# Minibinder mutations against a bacterial DinB-like domain protein

The target is a DinB-like domain protein from Bacteria.

Target sequence: MTTTDSIFQRALSAMLTEIFDGPPGQEAYVLNPGDPGLLRQLDSIDASTASERPGFERSTIASHVDHLHFGLAMLNRWAAGEANPWAGSDWNASWRRTTVTDDAWRTLRDALRDEAATWRKVVAERTNWDGMAAPAALSTAAHTAYHLGAIRQILAGVQARA

Starting binder sequence: MSFLQLYYKLKGIAEFYAEEEPTEKNLKIVKQALEILEEKKAKFLKAYKSGDFDEDVEDDLANEIMNSVSDLFAENGLPFAFFFYALN

Here is the predicted structure of the unmutated complex.
Amino acid sequence: MTTTDSIFQRALSAMLTEIFDGPPGQEAYVLNPGDPGLLRQLDSIDASTASERPGFERSTIASHVDHLHFGLAMLNRWAAGEANPWAGSDWNASWRRTTVTDDAWRTLRDALRDEAATWRKVVAERTNWDGMAAPAALSTAAHTAYHLGAIRQILAGVQARA
Amino acid sequence: MSFLQLYYKLKGIAEFYAEEEPTEKNLKIVKQALEILEEKKAKFLKAYKSGDFDEDVEDDLANEIMNSVSDLFAENGLPFAFFFYALN
């Protein structure tokens, strides 16, 4: 693995750790030090809150988490050797679960946590970053941060009505 | 994501492939992808001008364009680029 590939791998691993788990210390690039990150944030949100729509938007916290899980699960299947997990996928269906029971919410959060851990391992073990590999992997960090932002805006809206 | 945002993202992916991996095979696939994109955009514009256009119609058209490009790429071993822009 080249020096440039090694720098990219470590940078991407650090970004994913920060976004999913929060910054490990004072050095932080996206979130502020002390931020819980996505996974601990979700642990503080109950199923009722995850199912609320604070405005006229179609999406809920639950639907954003389901969508994130959908994308990571397919990416991890590809990384495990499946040739095209995207074939025949129903992208709109990834957004349709807008409400969750307590059990479904716990299951979904656990599933997302497992897919995130798997993807972080894939990134940590990958040695070739040529071609589309680098932008593909980089986008997973950007996409997760995007939905964390959206989730936090929805959460703020729900709390303001409470 | 709006249909037009998705259209422009898929177009960007196709053009990126043509620039970064310009094999004869990939250039043919990208040309096909761009043709599909323009066909689906025309379908969207027709629907947009109709009296029955709403969020559900737009969602269906967005899924159609995404799956059309994804299927083309998958049939030719190029499924990865679709993922970048479909996750929003």
């Amino acid at each position: 693995m080249t020096t440039t590939d090694s720098i990219f791998q470590r940078a991407l691993s650090a970004m994913l750790t920060e976004i999913f788990d929060g910054p490990p210390g004072q050095e932080a690039y996206v979130l502020n030090p002390g931020d819980p990150g996505l996974l601990r944030q979700l642990d503080s949100i109950d199923a009722s809150t995850a199912s609320e729509r604070p405005g006229f938007e179609r999406s809920t916290i639950a639907s954003h988490v389901d969508h994130l899980h959908f994308g990571l699960a397919m990416l991890n299947r590809w990384a495990a050797g499946e040739a095209n997990p995207w074939a025949g996928s129903d992208w709109n269906a990834s957004w349709r679960r807008t409400t969750v029971t307590d059990d479904a919410w716990r299951t979904l959060r656990d599933a997302l946590r497992d897919e995130a851990a798997t993807w972080r391992k894939v990134v940590a073990e990958r040695t070739n970053w040529d071609g589309m590999a680098a932008p593909a992997a980089l986008s997973t960090a950007a996409h997760t941060a995007y939905h964390l932002g959206a989730i936090r805006q929805i959460l703020a809206g729900v709390q303001a009505r409470a | 994501m709006s249909f037009l945002q998705l259209y422009y993202k898929l177009k960007g992916i196709a053009e990126f492939y043509a620039e970064e991996e310009p094999t004869e095979k990939n250039l043919k696939i990208v040309k096909q992808a761009l043709e599909i994109l323009e066909e689906k955009k025309a379908k969207f514009l027709k629907a947009y001008k109709s009296g029955d256009f709403d969020e559900d119609v737009e969602d269906d058209l967005a899924n159609e364009i995404m799956n059309s490009v994804s299927d083309l790429f998958a049939e030719n071993g190029l499924p990865f680029a679709f993922f970048f822009y479909a996750l929003n």

Every structure and binding outcome here comes from computation rather than experiment.

## Candidate 1: D60E

As a result of D60E, predicted affinity is neither gained nor lost to any clear degree. Binder D60, in helix 3, only grazes target N92, and the longer glutamate finds no lasting partner. The pose shifts and binder E55 loses its salt bridge to target R58, while binder F80 and F82 pick up target W86 and M132, respectively. These changes may offset each other. The starting design remains the reference, the design on which the next candidate is built.

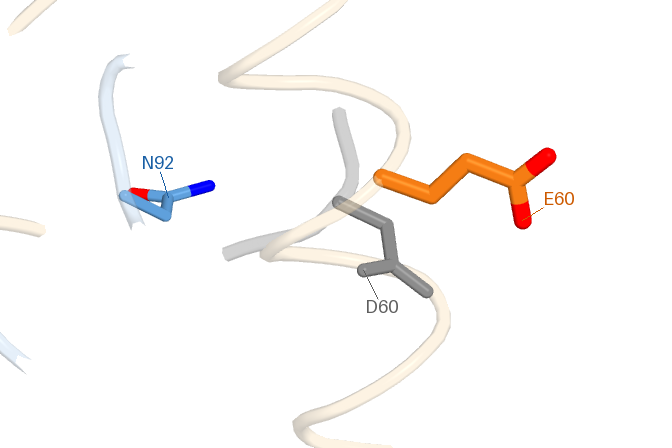
D60E beside target N92, with the old side chain gray, the new one orange and the target blue. Throughout, dashed lines are the polar contacts of just the one model drawn; the description keeps to bonds found in a majority of the models.

## Candidate 2: S70I

The short version for S70I: likely better binding. The small, polar serine in helix 3 hardly reaches target W86, whereas isoleucine packs against both W86 and W91. A branched hydrocarbon plausibly suits these large aromatic rings. Nearby, binder N63 meets target D90, and binder N67 and D71 gain hydrogen bonds to target W91 and N84, respectively. S70I enters the reference.

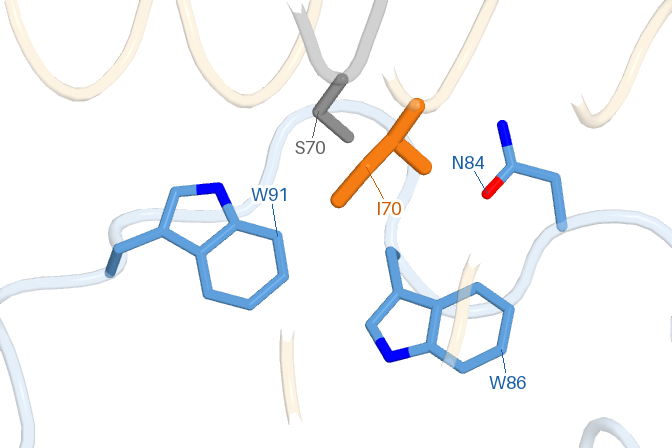
S70I with target N84, W86 and W91.

## Candidate 3: M66I and A74Q

With the reference as the baseline, M66I with A74Q sharply lowers predicted affinity. Both sites lie in helix 3, where M66 rests on target W91 and A74 on target N84. The variant cannot be placed reliably, so its contacts are unknown. Isoleucine may lack methionine's reach, or glutamine may crowd a small space, but the effects cannot be separated. Neither mutation is kept.

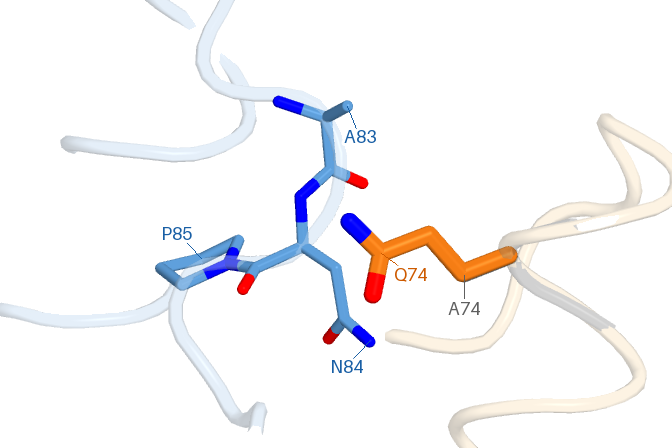
A74Q laid onto the earlier design's pose, near target A83, N84 and P85.

## Candidate 4: F84N

The modelled interaction made by the F84N variant gains considerable strength over the reference. In that reference, binder F84 in helix 4 has no persistent target contact. Asparagine hydrogen-bonds to the backbone of target G71 and to W86, and packs against L75 and W86. Its compact amide appears to satisfy polar groups within a largely hydrophobic patch. Binder D59 also gains a salt bridge to target R96, and binder L87 meets target N92. F84N is carried forward.

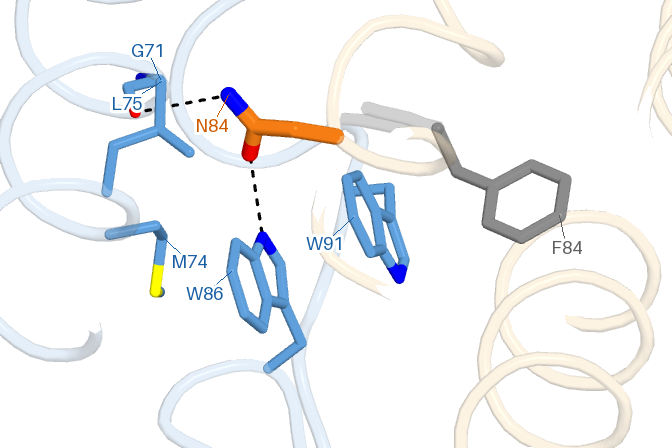
F84N among target G71, M74, L75, W86 and W91.

## Candidate 5: P79F

Status of P79F: predicted affinity diminished versus the reference. The loop proline just brushes target M132, while phenylalanine spreads across W78, M132, A133 and A136. Binder F82 gains target P135, and binder L87 loses target N92. The added packing does not explain the decline; perhaps proline's restricted backbone helps shape the approach to helix 4. P79 stays.

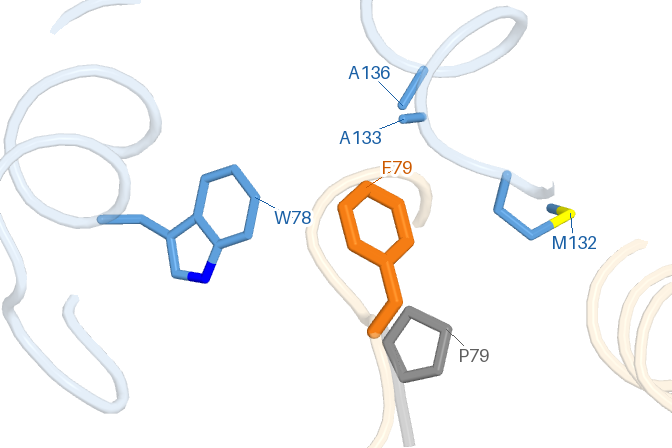
P79F with target W78, M132, A133 and A136.

## Candidate 6: F80P

F80P likely makes the design a tighter binder than the reference. At the start of helix 4, phenylalanine lies against target N84 and W86. Proline instead sits on target W78 and W86, and binder P79 now reaches W78 too. Proline is often comfortable in a helix's first turn and may steady this junction. Although binder N67 and L87 lose contact with target G88 and N92, respectively, F80P joins the reference.

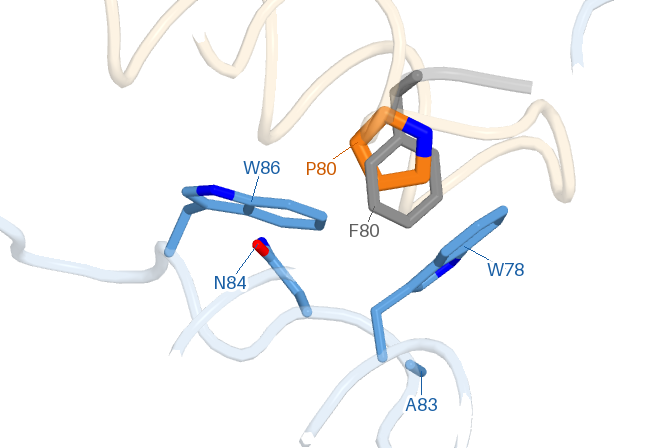
F80P with target W78, A83, N84 and W86.

## Candidate 7: N63H and Y85T

As a result of N63H and Y85T, much predicted affinity is lost. Binder N63, in helix 3, hydrogen-bonds to target D90 and the W91 backbone, while the binder's loop residue Y85 covers target L75, S139, T140 and H143. No dependable pose emerges for the variant. Histidine could upset the hydrogen bonds and threonine offers less packing surface, but neither can be singled out. The reference is unchanged.

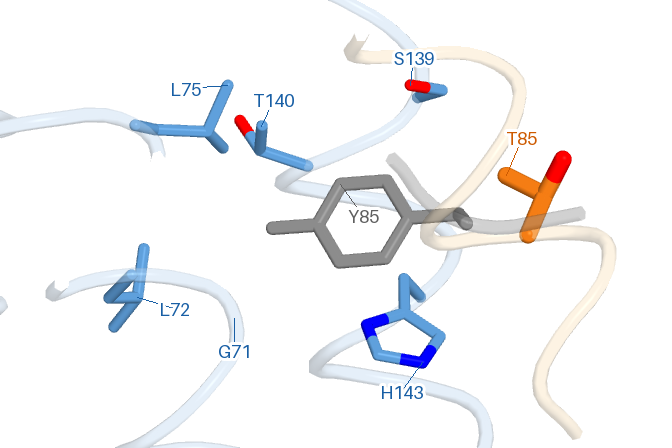
Y85T with target L75, S139, T140 and H143.

## Candidate 8: Y85G

The short version for Y85G: likely worse binding. Without the ring, this loop position gives up its packing on target L75, S139, T140 and H143, leaving only a faint touch on H143. Binder L87 also slips off target W91. The ring seems to supply useful buried surface, and glycine may loosen the loop as well. Y85 is retained.

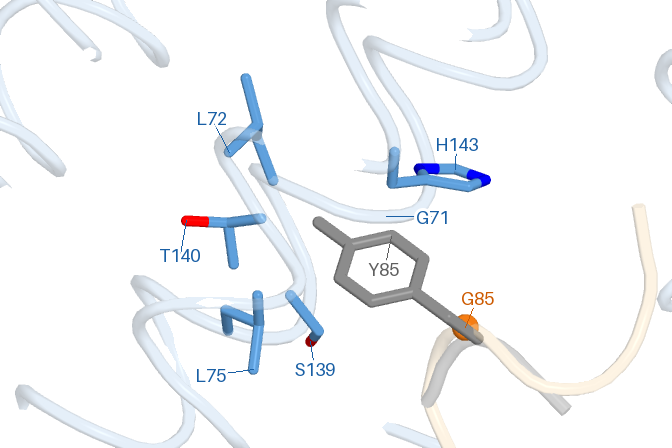
Y85G near target L75, S139, T140 and H143.

## Candidate 9: D71M

Taking the reference as the baseline, D71M greatly lowers computed affinity. The aspartate in helix 3 hydrogen-bonds to target N84, a role that nonpolar methionine fills poorly. Loss of that bond is a plausible cause, though the variant yields no trustworthy pose in which to check it. D71M is set aside.

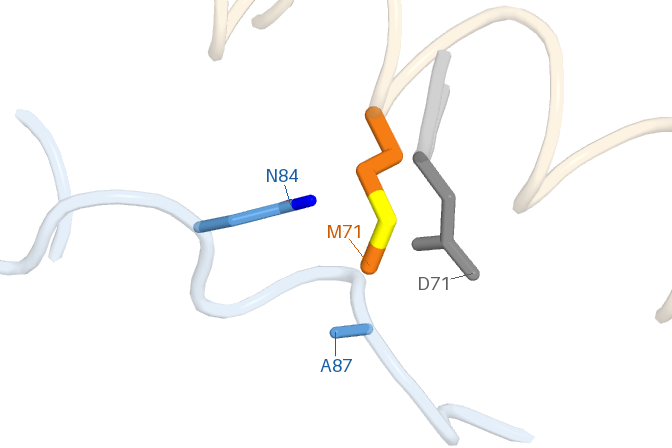
D71M beside target N84 and A87.

## Candidate 10: Y85F

The modelled interaction made by the Y85F variant keeps roughly the strength of the reference. Phenylalanine in this loop covers target L75, S139, T140 and H143 just as tyrosine does, suggesting that the ring matters more than its hydroxyl. Binder E20 gains target M132, while binder L87 loses target W91. The reference keeps tyrosine.

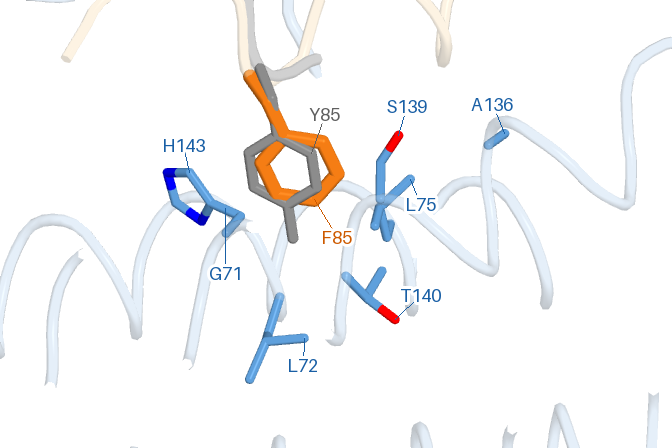
Y85F with target L75, A136, S139, T140 and H143.

## Candidate 11: P79W and A81F

Status of P79W with A81F: expected affinity diminished versus the reference. In the loop, proline touches only target W78, and tryptophan adds W119, R126, A133 and A136. In helix 4, position 81 trades target W78 and W86 for L75, A136 and T140. Binder E20 also meets target M132. The bulky rings may disturb a compact fit against the tryptophans, though their separate effects are unknown. Both mutations are dropped.

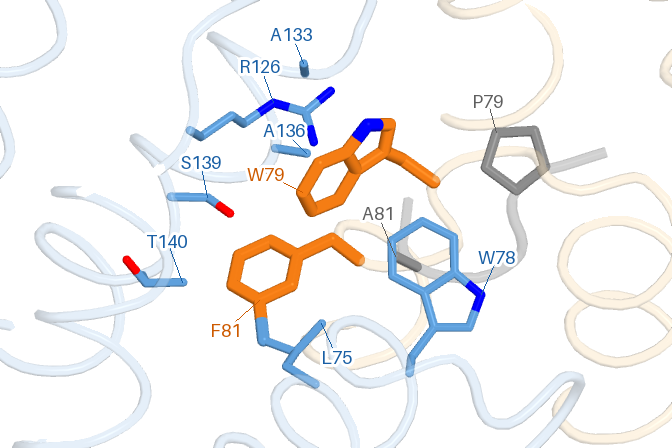
A81F and P79W among target L75, W78, R126, A133, A136 and T140.

## Candidate 12: I70G

I70G likely makes the design a looser binder than the reference. Isoleucine links helix 3 to target W86 and W91, whereas glycine merely skims target N84. Binder P80 loses target W78, although binder N67 regains target G88. Together with the serine comparison, this suggests that position 70 needs nonpolar bulk. I70 stays.

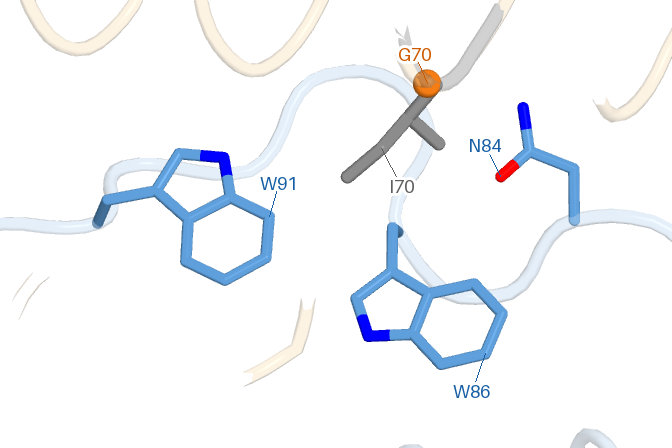
I70G with target N84, W86 and W91.

## Candidate 13: N84Y

As a result of binder mutation N84Y, predicted affinity falls. Tyrosine in helix 4 packs against target F70, G71, W91 and H143, but forfeits asparagine's hydrogen bonds to the G71 backbone and W86. Binder Y85 also loses target L75, and binder N88 loses its hydrogen bonds to target H143 and H147. Like phenylalanine here, tyrosine seems too large for a site that suits a small amide. The reference keeps asparagine.

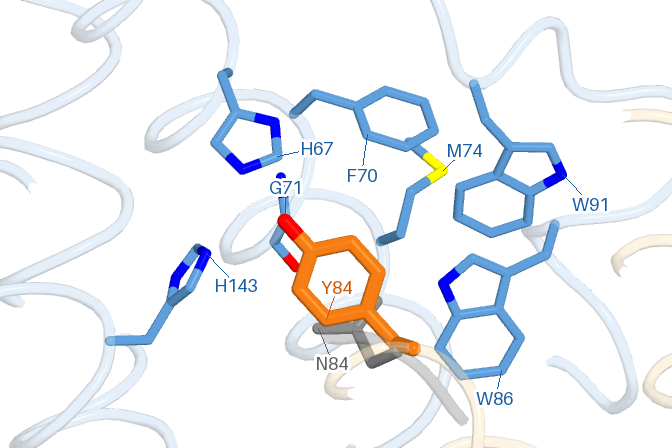
Binder N84Y among target F70, G71, W86, W91 and H143.

## Candidate 14: F16M and A62H

The short version for F16M with A62H: likely better binding. In helix 1, F16 has no stable target partner, while flexible methionine settles against target M132. In helix 3, A62 scarcely reaches target N92, while histidine hydrogen-bonds to it. Binder D59 gains a hydrogen bond to N92 as well. Either mutation or both could be responsible, and they enter the reference together.

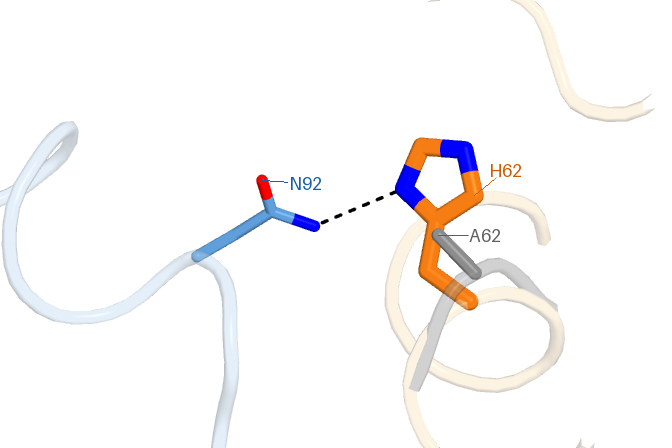
A62H beside target N92.

## Candidate 15: N63Y and N84H

Against the reference baseline, N63Y with N84H lowers predicted affinity steeply. Binder N63 in helix 3 hydrogen-bonds to target D90 and the W91 backbone, and binder N84 in helix 4 to target W86 and the G71 backbone. Larger rings may fail to reproduce that geometry, but the variant's placement is too uncertain to tell, and neither mutation is tested alone. Both asparagines stay.

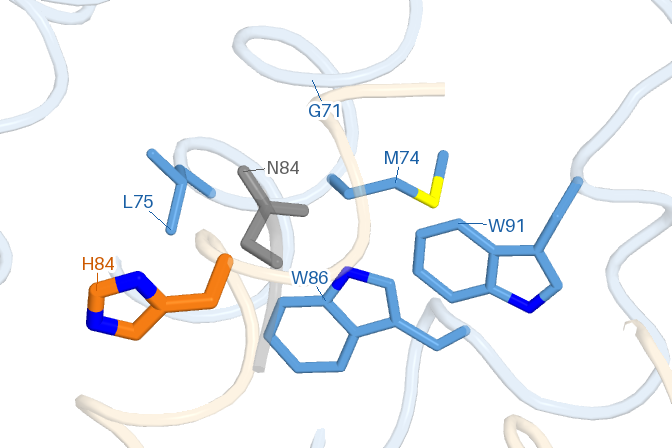
Binder N84H laid onto the earlier design's pose, near target G71, M74, L75, W86 and W91.

## Candidate 16: I13L

The computed interaction made by the I13L variant keeps about the strength of the reference. Neither isoleucine nor leucine at this helix 1 position makes sustained contact with the target, so a conservative swap would be expected to matter little. It is not carried forward.

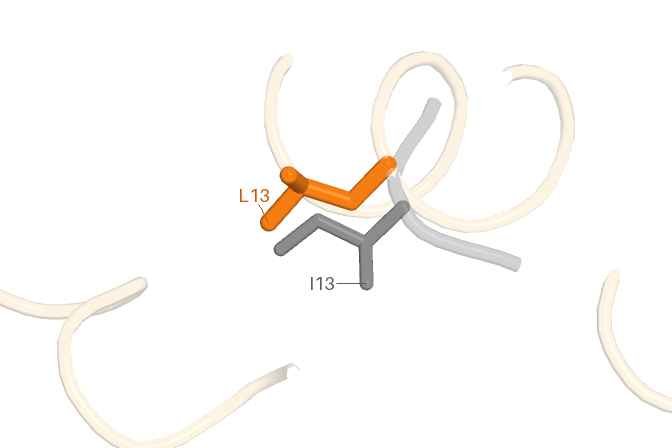
I13L, with no target residue close enough to be drawn.

## Candidate 17: I70H

Status of I70H: predicted affinity greatly diminished versus the reference. The mutation replaces the helix 3 isoleucine that rests on target W86 and W91, and no credible bound arrangement results. Histidine has bulk but is flat and polar, so size alone is probably insufficient here. Isoleucine remains in the reference.

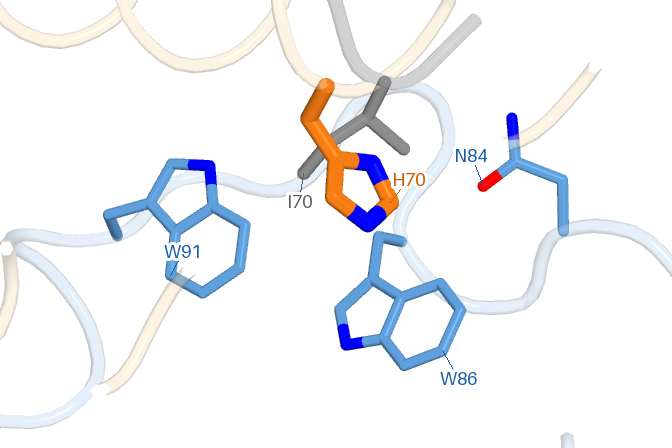
I70H with target N84, W86 and W91.

## Candidate 18: Y85F

Y85F, now alongside M16 and H62, likely makes the binder neither tighter nor looser than the reference. The loop's ring again retains target L75, S139, T140 and H143, and binder L87 again loses target W91. The hydroxyl appears dispensable in both backgrounds. The reference is unchanged.

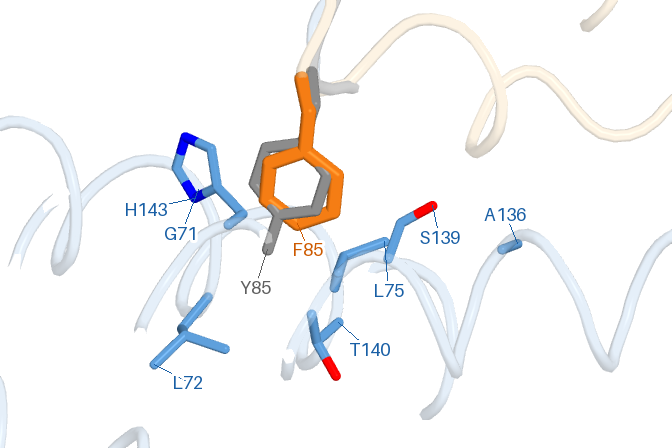
Y85F near target L75, A136, S139, T140 and H143.

## The resulting design

The best design overall is candidate 14, which carries F16M, A62H, S70I, F80P and F84N. Its predicted binding is far better than that of the start, and its interface is modelled with confidence.

Final binder sequence: MSFLQLYYKLKGIAEMYAEEEPTEKNLKIVKQALEILEEKKAKFLKAYKSGDFDEDVEDDLHNEIMNSVIDLFAENGLPPAFFNYALN

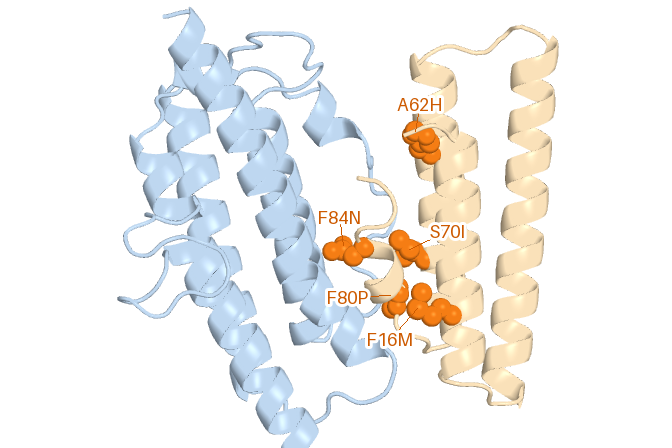
The whole final complex, with the target pale blue, the binder pale orange and side chains that differ from the start as orange spheres.

## What the predictions favor against this target

The predictions favor close-fitting nonpolar side chains against the target's tryptophans. Binder I70 spans target W86 and W91, while binder P79, P80 and A81 gather at target W78, the latter two also touching W86. Binder position 85 does best with an aromatic ring, tyrosine or phenylalanine, across target L75, S139, T140 and H143.

They also favor short polar side chains where hydrogen bonds are available: asparagine at binder 84 for target W86 and the G71 backbone, and aspartate at binder 71 for target N84. Binder N63 at target D90 and W91, H62 at target N92, and M16 at target M132 look worth keeping, though their evidence comes only from paired mutations. Binder E55 and D59 form salt bridges to target R58 and R96, and binder N88 bonds to target H67, H143 and H147, but these positions are untested.

The modelled results argue against glycine at binder 70 or 85, serine or histidine at 70, methionine at 71, and large aromatic rings at 79, 80 or 84. Reaching more of this target does not appear to repay the loss of a well-placed hydrogen bond or proline.